# Shaping a nanobody against a Sphingomonas GFA family protein

The target is a GFA family protein from Sphingomonas, with this sequence: MSVQGSCHCGRVRFSVPEMPREVKSCGCSICRKLGNLTAYCHPDDFKLAPESEAALSRYSHGDRMIALCFCATCGCSTHWHALPERFADCFPEGEAPRLGFNARLLDGFDAGAVQVIVTGGREG

The starting binder is a 122-residue nanobody: QVQLQESGGGLVQPGGSLTLSCAASGYTISNYAMGWFRQAPGKENEGVAAISSKRGIATYADSVKGRFTISRDNAKDTVYLRMNSLKPEDTAIYYCASLWLFGLSGFGYDYWGQGTQVTVSS

Predicted structure:
Amino acid sequence: MSVQGSCHCGRVRFSVPEMPREVKSCGCSICRKLGNLTAYCHPDDFKLAPESEAALSRYSHGDRMIALCFCATCGCSTHWHALPERFADCFPEGEAPRLGFNARLLDGFDAGAVQVIVTGGREG
Amino acid sequence: QVQLQESGGGLVQPGGSLTLSCAASGYTISNYAMGWFRQAPGKENEGVAAISSKRGIATYADSVKGRFTISRDNAKDTVYLRMNSLKPEDTAIYYCASLWLFGLSGFGYDYWGQGTQVTVSS
């Protein structure tokens, strides 16, 4: 059974296959400022509501490998994906494709009930 | 549960060589890309080398290309970084990491270890 998520204002809505049992808190320079709790799924399993595409803005930094997506109205960070032209660089032959999403946006998400893995935690 | 433990760091003269090892426990690396990252004092983490899970495709930062070689031994759940022609600017704490996104982006890692110090003294 899929799990629904949305930004605060409701303009960006999506679903993922299941509630994640673990999430990542990444300490890299962008992620520590965003505050996301990240889970992953195959890009084909992340279902963005059709009308939500127009509500998104995207940010790409550094080597321009991925787009960080957020609601253009309320600012909630929602998900990120490999840029189409960089896909083979991100997921060379044999690697399973992945998309990251902000689990905080999922209906019923409880950060106290999941395993939070701090990545880049050597900085902390 | 998951642990990545780096070893092999130390003090070496310019032009010297070291080989770093990263042993995984509670974690089978065969399905995951792996990488080496480093952090010098006062600097942000930078990706040094990454190696893909299946084909062993490797990529390197421009600053180390031709001098460093990443390799993996999936049977031992171990990743290596052979470092040759070391320079003072290579001085840093080196971290092994598992990657959810192949490449040298500081964004794309899942787990990483405690780090091992490499010091190249003039």
């Amino acid at each position: 059974m899929s799990v629904q998520g949305s930004c605060h204002c409701g303009r960006v809505r999506f679903s993922v296959p299941e509630m994640p049992r673990e999430v990542k808190s990444c300490g890299c320079s962008i992620c520590r400022k965003l505050g996301n709790l990240t889970a992953y799924c195959h890009p084909d399993d992340f279902k963005l509501a059709p009308e939500s595409e127009a509500a998104l803005s995207r940010y790409s930094h550094g080597d321009r490998m991925i787009a960080l997506c957020f609601c253009a109205t309320c600012g909630c960070s929602t998900h990120w994906h490999a840029l189409p032209e960089r896909f083979a660089d991100c997921f060379p032959e044999g690697e399973a494709p992945r998309l990251g999403f902000n689990a905080r946006l999922l209906d019923g998400f409880d950060a106290g009930a999941v395993q939070v893995i701090v990545t880049g935690g050597r900085e902390g | 549960q998951v642990q990545l433990q780096e070893s092999g760091g130390g003090l070496v003269q310019p032009g010297g060589s070291l080989t770093l090892s990263c042993a995984a426990s509670g974690y089978t690396i065969s399905n995951y890309a792996m990488g080496w990252f480093r952090q010098a004092p006062g600097k942000e983490n930078e990706g040094v080398a990454a190696i893909s899970s299946k084909r062993g495709i490797a990529t390197y930062a421009d600053s180390v290309k031709g001098r460093f070689t990443i390799s993996r031994d999936n049977a031992k759940d171990t990743v290596y970084l052979r470092m040759n022609s070391l320079k003072p600017e290579d001085t840093a704490i080196y971290y092994c990491a598992s990657l959810w996104l192949f490449g040298l982006s500081g964004f794309g890692y899942d787990y990483w270890g405690q780090g091992t110090q490499v010091t190249v003294s003039s």

Numbering runs sequentially along each chain rather than following an antibody scheme. Every structure and outcome here is a computed prediction, with no laboratory measurement behind it.

The nanobody sits mainly on its CDR3 loop. Binder L101, F102 and F107 cover a nonpolar surface made of target C31, I66, L68, W80, C90, F91 and P92, while binder W100 lies against target Y40 and R98. CDR2 meets the target's E93–E95 loop, and framework W112 rests on the target's C-terminal tail. Each mutant is compared with the baseline, the best design so far, which begins as this one.

## 1. L99->F/F107->Y

Here is the call for L99->F/F107->Y: predicted binding is down. In the baseline, binder L99 makes a backbone hydrogen bond to target R98, and F107 nestles among target C31, I66, L68 and W80. The mutant cannot be placed reliably. Extra bulk at 99 or a hydroxyl in nonpolar surroundings at 107 could be responsible.

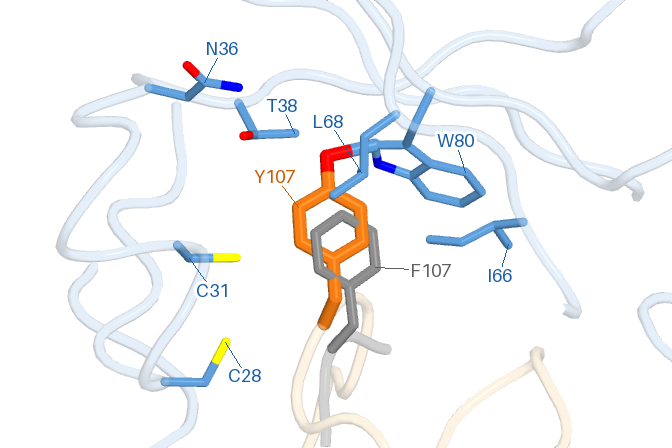
F107->Y near target C31, I66, L68 and W80, with the old side chain gray, the new one orange and target residues blue. These views use one predicted model apiece and draw its polar contacts as dashes; a bond that most other predictions lack is treated as absent in the text.

## 2. K54->R

Owing to K54->R, the modelled complex weakens. Binder K54, in CDR2, lies against target G94 and makes a backbone hydrogen bond to target E95. Arginine keeps both the charge and the backbone, yet no dependable pose emerges. The contacts do not explain the loss.

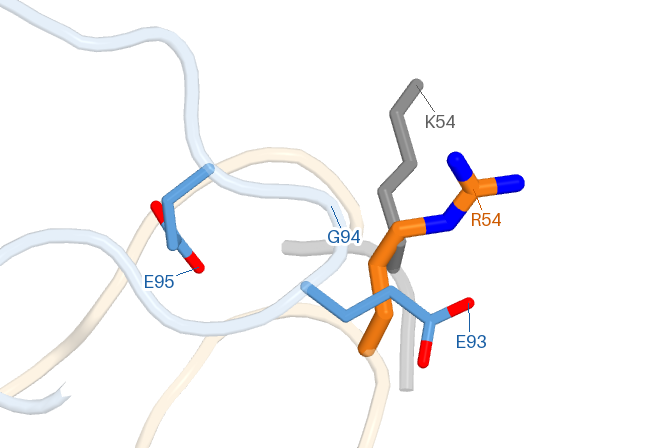
K54->R beside target E93, G94 and E95.

## 3. F107->S/D110->E

Put simply, F107->S/D110->E is expected to make this binder hold the target less tightly. Serine removes the ring that touches four nonpolar target residues. Glutamate lengthens binder D110, which leans on target K24 and forms a salt bridge with target R98. Losing the ring is a plausible cause, but the pose is uncertain and the two effects cannot be separated.

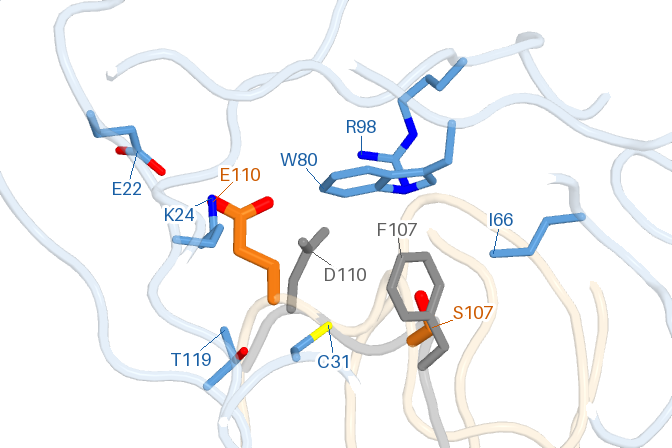
F107->S/D110->E overlaid on the earlier pose, with target K24, C31, I66, W80 and R98.

## 4. G108->D

For G108->D, the call is that predicted binding goes up. Glycine at this CDR3 position has no steady contact. Aspartate packs against target Y40 and hydrogen-bonds to both Y40 and W80, probably helping because a tyrosine hydroxyl and a tryptophan NH are natural donors for a carboxylate.

Elsewhere, binder L101 reaches target W80, binder F107 reaches target I30, and binder N31 gains a backbone hydrogen bond to target R98 as binder L99 loses one. Binder Y111 and W112 let go of target K24 and G120, respectively. This mutant becomes the baseline.

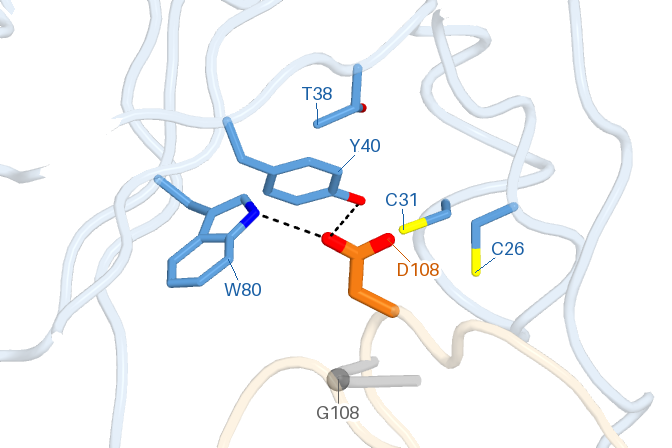
G108->D among target C31, T38, Y40 and W80.

## 5. L101->E/G106->D

With L101->E/G106->D, the modelled complex weakens sharply. Binder L101 sits against target I66, W80, C90 and F91, while G106 only grazes target C28. No reliable pose remains. Burying a charge in that oily patch is likely costly, although replacing a flexible glycine may also strain the loop.

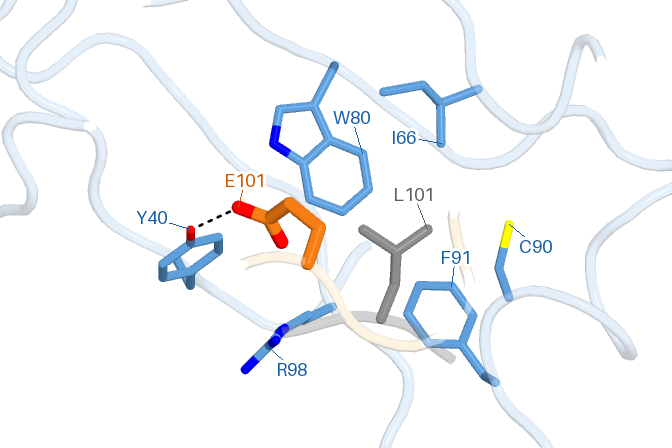
L101->E with target I66, W80, C90 and F91.

## 6. S53->N/G106->E

In short, S53->N/G106->E is predicted to loosen the binder's grip. Binder S53 hydrogen-bonds to target E95 through both backbone and side chain, an arrangement the longer asparagine may not reproduce. Position 106 again trades glycine for an acid. The mutant's placement is uncertain, and either substitution could account for the drop.

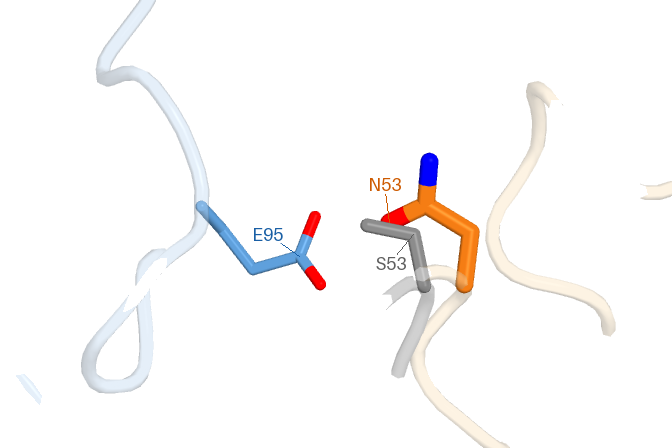
S53->N next to target E95.

## 7. F107->R

The verdict on F107->R is that computed binding falls. The binder's phenylalanine contacts target I30, C31, I66, L68 and W80, whereas the arginine mutant finds no convincing pose. This substitution stands alone, so the loss belongs to position 107. A charged, flexible side chain is presumably a poor replacement for a flat ring in this pocket.

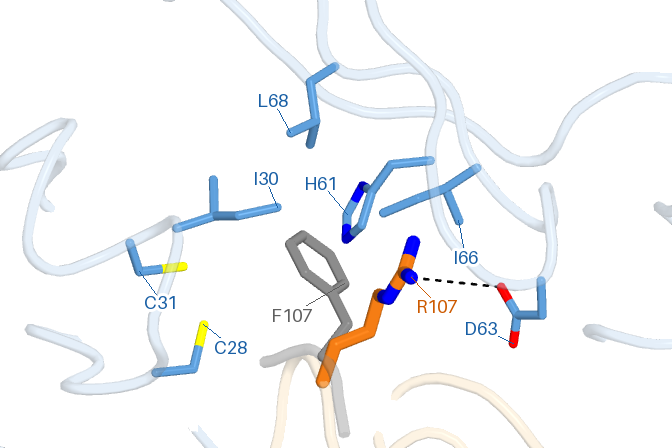
F107->R with target I30, C31, D63, I66 and L68.

## 8. W100->Y

After W100->Y, the modelled complex holds about as well as before. Binder Y100 keeps tryptophan's packing against target Y40 and R98 and adds target K24, but lacks the backbone hydrogen bond to R98. Framework N45 also loses touch with target E123. Either aromatic ring seems to serve here, and the baseline keeps W100.

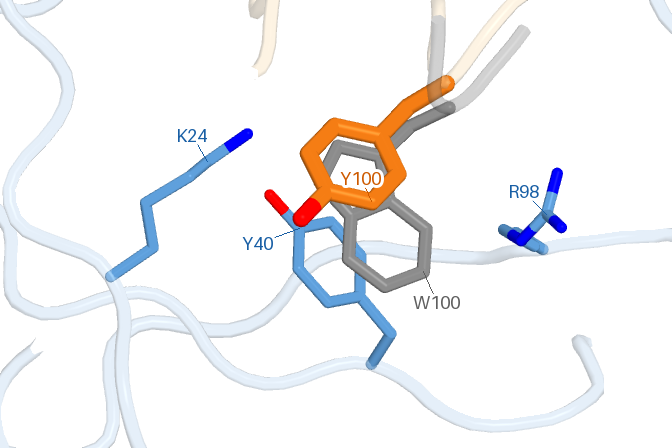
W100->Y with target K24, Y40 and R98.

## 9. F102->Y/G106->L

Simply put, F102->Y/G106->L is expected to make the binder stick less tightly. Binder F102 rests on target P92 and shares a backbone-to-backbone hydrogen bond with target C90. The mutant has no trustworthy pose, so blame is hard to assign. Three mutants replacing G106 have now lost ground, which hints that the loop needs glycine, but each carries a second substitution.

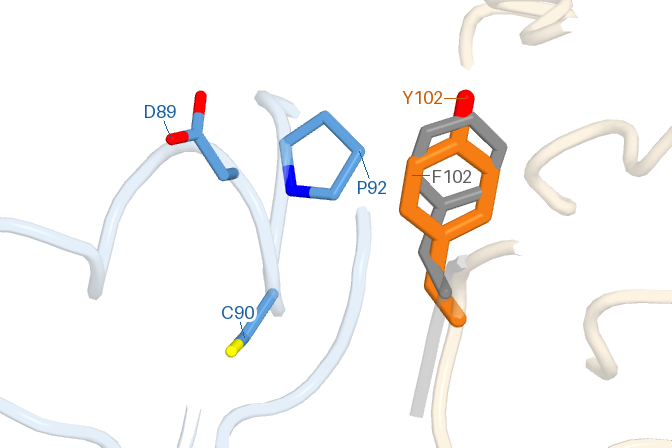
F102->Y superimposed on the earlier pose, near target D89, C90 and P92.

## 10. F107->Y

Here is the call for F107->Y alone: predicted binding is down. Tyrosine adds only a hydroxyl to the ring lodged among target I30, C31, I66, L68 and W80, yet the pose becomes unreliable. The pocket may lack room or a partner for that group. This could also explain the first mutant, leaving the effect of L99->F unknown.

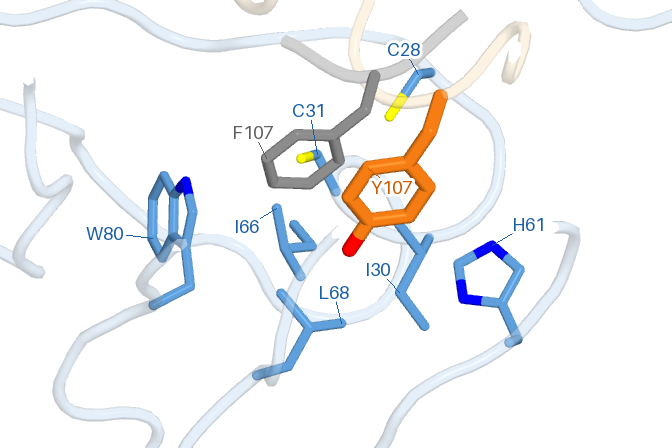
F107->Y surrounded by target I30, C31, I66, L68 and W80.

## 11. Y109->H

Following Y109->H, the complex is predicted to stay about as stable. Binder Y109 packs against target G120. Histidine keeps that contact and adds target C28, while framework N45 loses its contact with target E123. This part of CDR3 appears to tolerate a smaller, more polar ring, but with no gain Y109 stays.

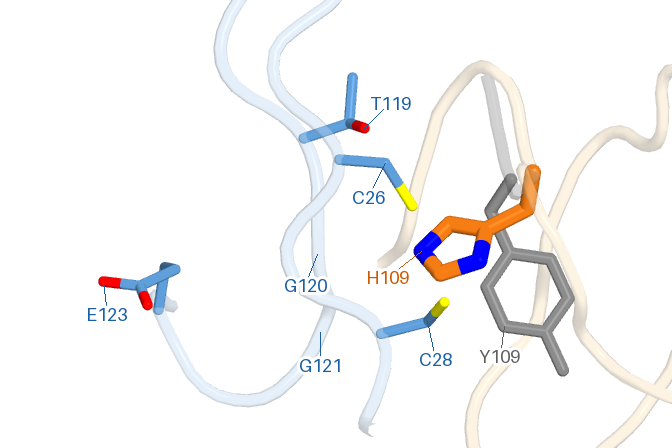
Y109->H near target C28, G120 and E123.

## 12. W100->Y/F102->M

Put simply, W100->Y/F102->M is predicted to make this binder stick more tightly. Binder Y100 contacts target K24, Y40 and R98, this time retaining the backbone hydrogen bond to R98. Binder M102 preserves the backbone bond to target C90 and packs on both C90 and P92, where the baseline's phenylalanine packs only on P92. Binder F107 loses target I30.

Because W100->Y alone changes little, the gain probably comes from methionine's flexible fit, alone or together with the tyrosine. Both substitutions enter the baseline.

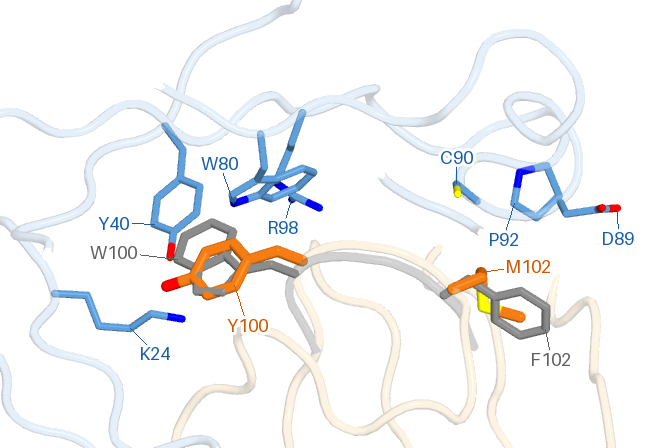
W100->Y/F102->M with target K24, Y40, C90, P92 and R98.

## 13. D110->S/Y111->V

The call for D110->S/Y111->V is that predicted binding is far down. In the current baseline, binder D110 just brushes target K24 and T119, and binder Y111 just brushes target I117 and T119. Such light contacts do not explain so large a loss, or the lack of a reliable pose. One or both residues may support the shape of CDR3 from its base.

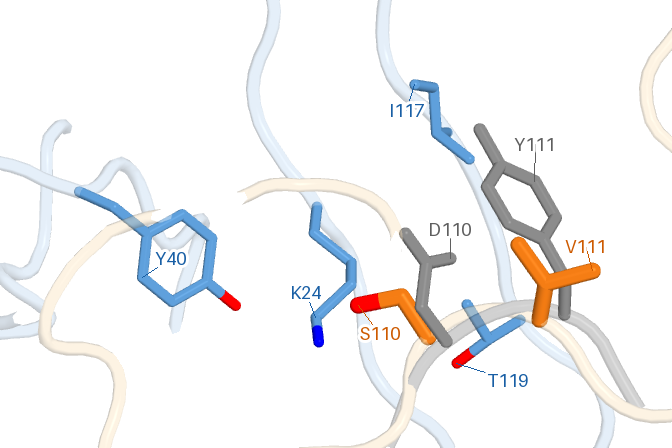
D110->S/Y111->V laid over the earlier pose, with target K24, Y40, I117 and T119.

## 14. N31->T/L101->F

Owing to N31->T/L101->F, the modelled complex strengthens greatly. Binder T31, in CDR1, keeps the backbone hydrogen bond to target R98. Binder F101 touches the same residues as leucine, target I66, W80, C90 and F91, and framework W112 regains target G120. The larger ring may fill the nonpolar patch better, but the nearly unchanged contacts cannot show which substitution matters. Both are carried forward.

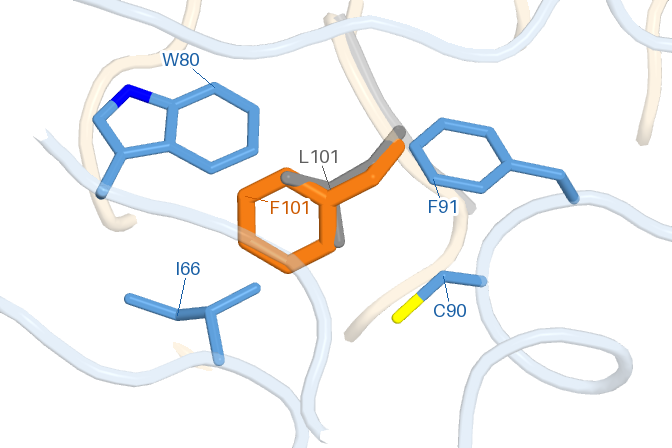
L101->F against target I66, W80, C90 and F91.

## 15. G103->I/L104->N

In short, G103->I/L104->N is expected to make the binder hold much less tightly. Binder G103 sits lightly against target D63 and M65, and binder L104 makes a backbone hydrogen bond to that D63. The mutant cannot be positioned with confidence. A branched side chain in place of glycine may distort this turn, though exchanging leucine for a polar residue could matter too.

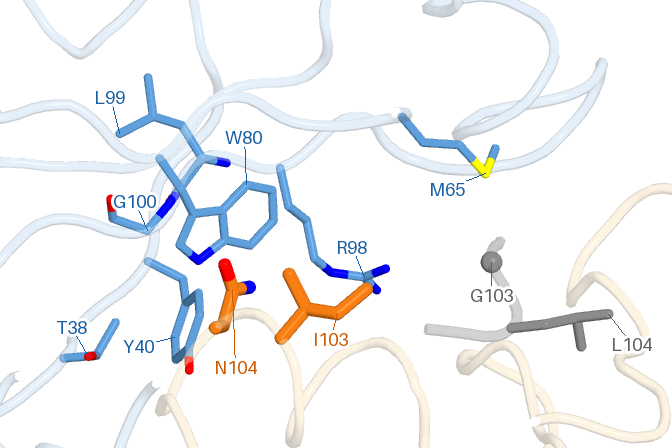
G103->I/L104->N placed on the earlier pose, with target T38, Y40, M65, W80 and R98.

## 16. D110->N

Here is the call for D110->N: predicted binding is up. In this baseline, binder D110 forms a salt bridge with target K24, whereas asparagine only skims target K24 and T119. Its neighbours gain, however: binder D108 now packs against target C31 and W80, and binder Y109 against target C26. Giving up the salt bridge may let the loop settle closer. The substitution is kept.

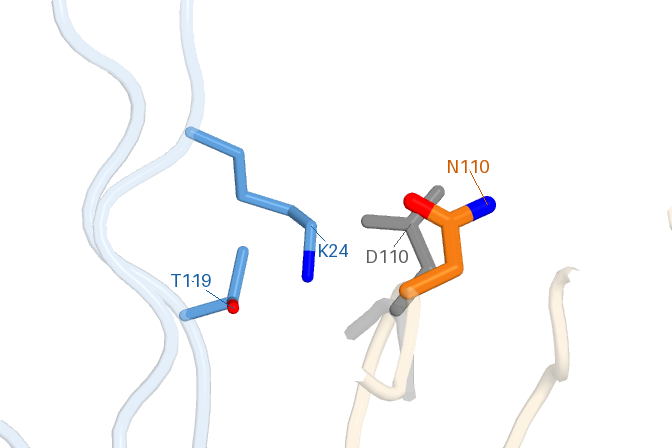
D110->N beside target K24 and T119.

## What this target wants from a binder

The best design carries N31->T/W100->Y/L101->F/F102->M/G108->D/D110->N. It has a confidently modelled interface and is predicted to bind far better than the start.

Its sequence is: QVQLQESGGGLVQPGGSLTLSCAASGYTISTYAMGWFRQAPGKENEGVAAISSKRGIATYADSVKGRFTISRDNAKDTVYLRMNSLKPEDTAIYYCASLYFMGLSGFDYNYWGQGTQVTVSS

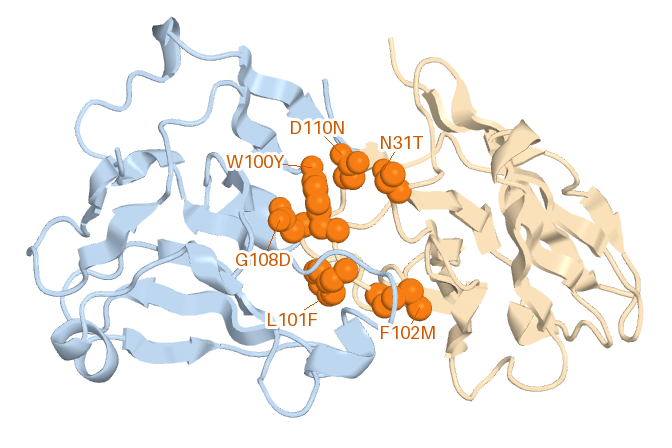
The final complex, with the target pale blue, the binder pale orange and side chains that differ from the start as orange spheres.

The predictions favor a nonpolar CDR3 core around target I66 and W80. Binder position 107 does best with phenylalanine, and even tyrosine costs predicted binding. The best design also places phenylalanine at 101 and methionine at 102, the latter against target C90 and P92, although each arrives with a second substitution.

Around this core, the predictions favor aspartate at binder 108 to hydrogen-bond with target Y40 and W80, and neutral asparagine over aspartate at 110. Binder 100 accepts tryptophan or tyrosine against target Y40 and R98, and binder 109 accepts tyrosine or histidine near target G120. In CDR2, they favor keeping S53, K54 and R55 along the target's E93–E95 loop.

The clearest things to avoid are polar or charged groups at binder 107 and arginine at 54. Evidence from paired substitutions also cautions against a charge at 101 and against replacing binder G103, L104, G106 or Y111, however modest their contacts look.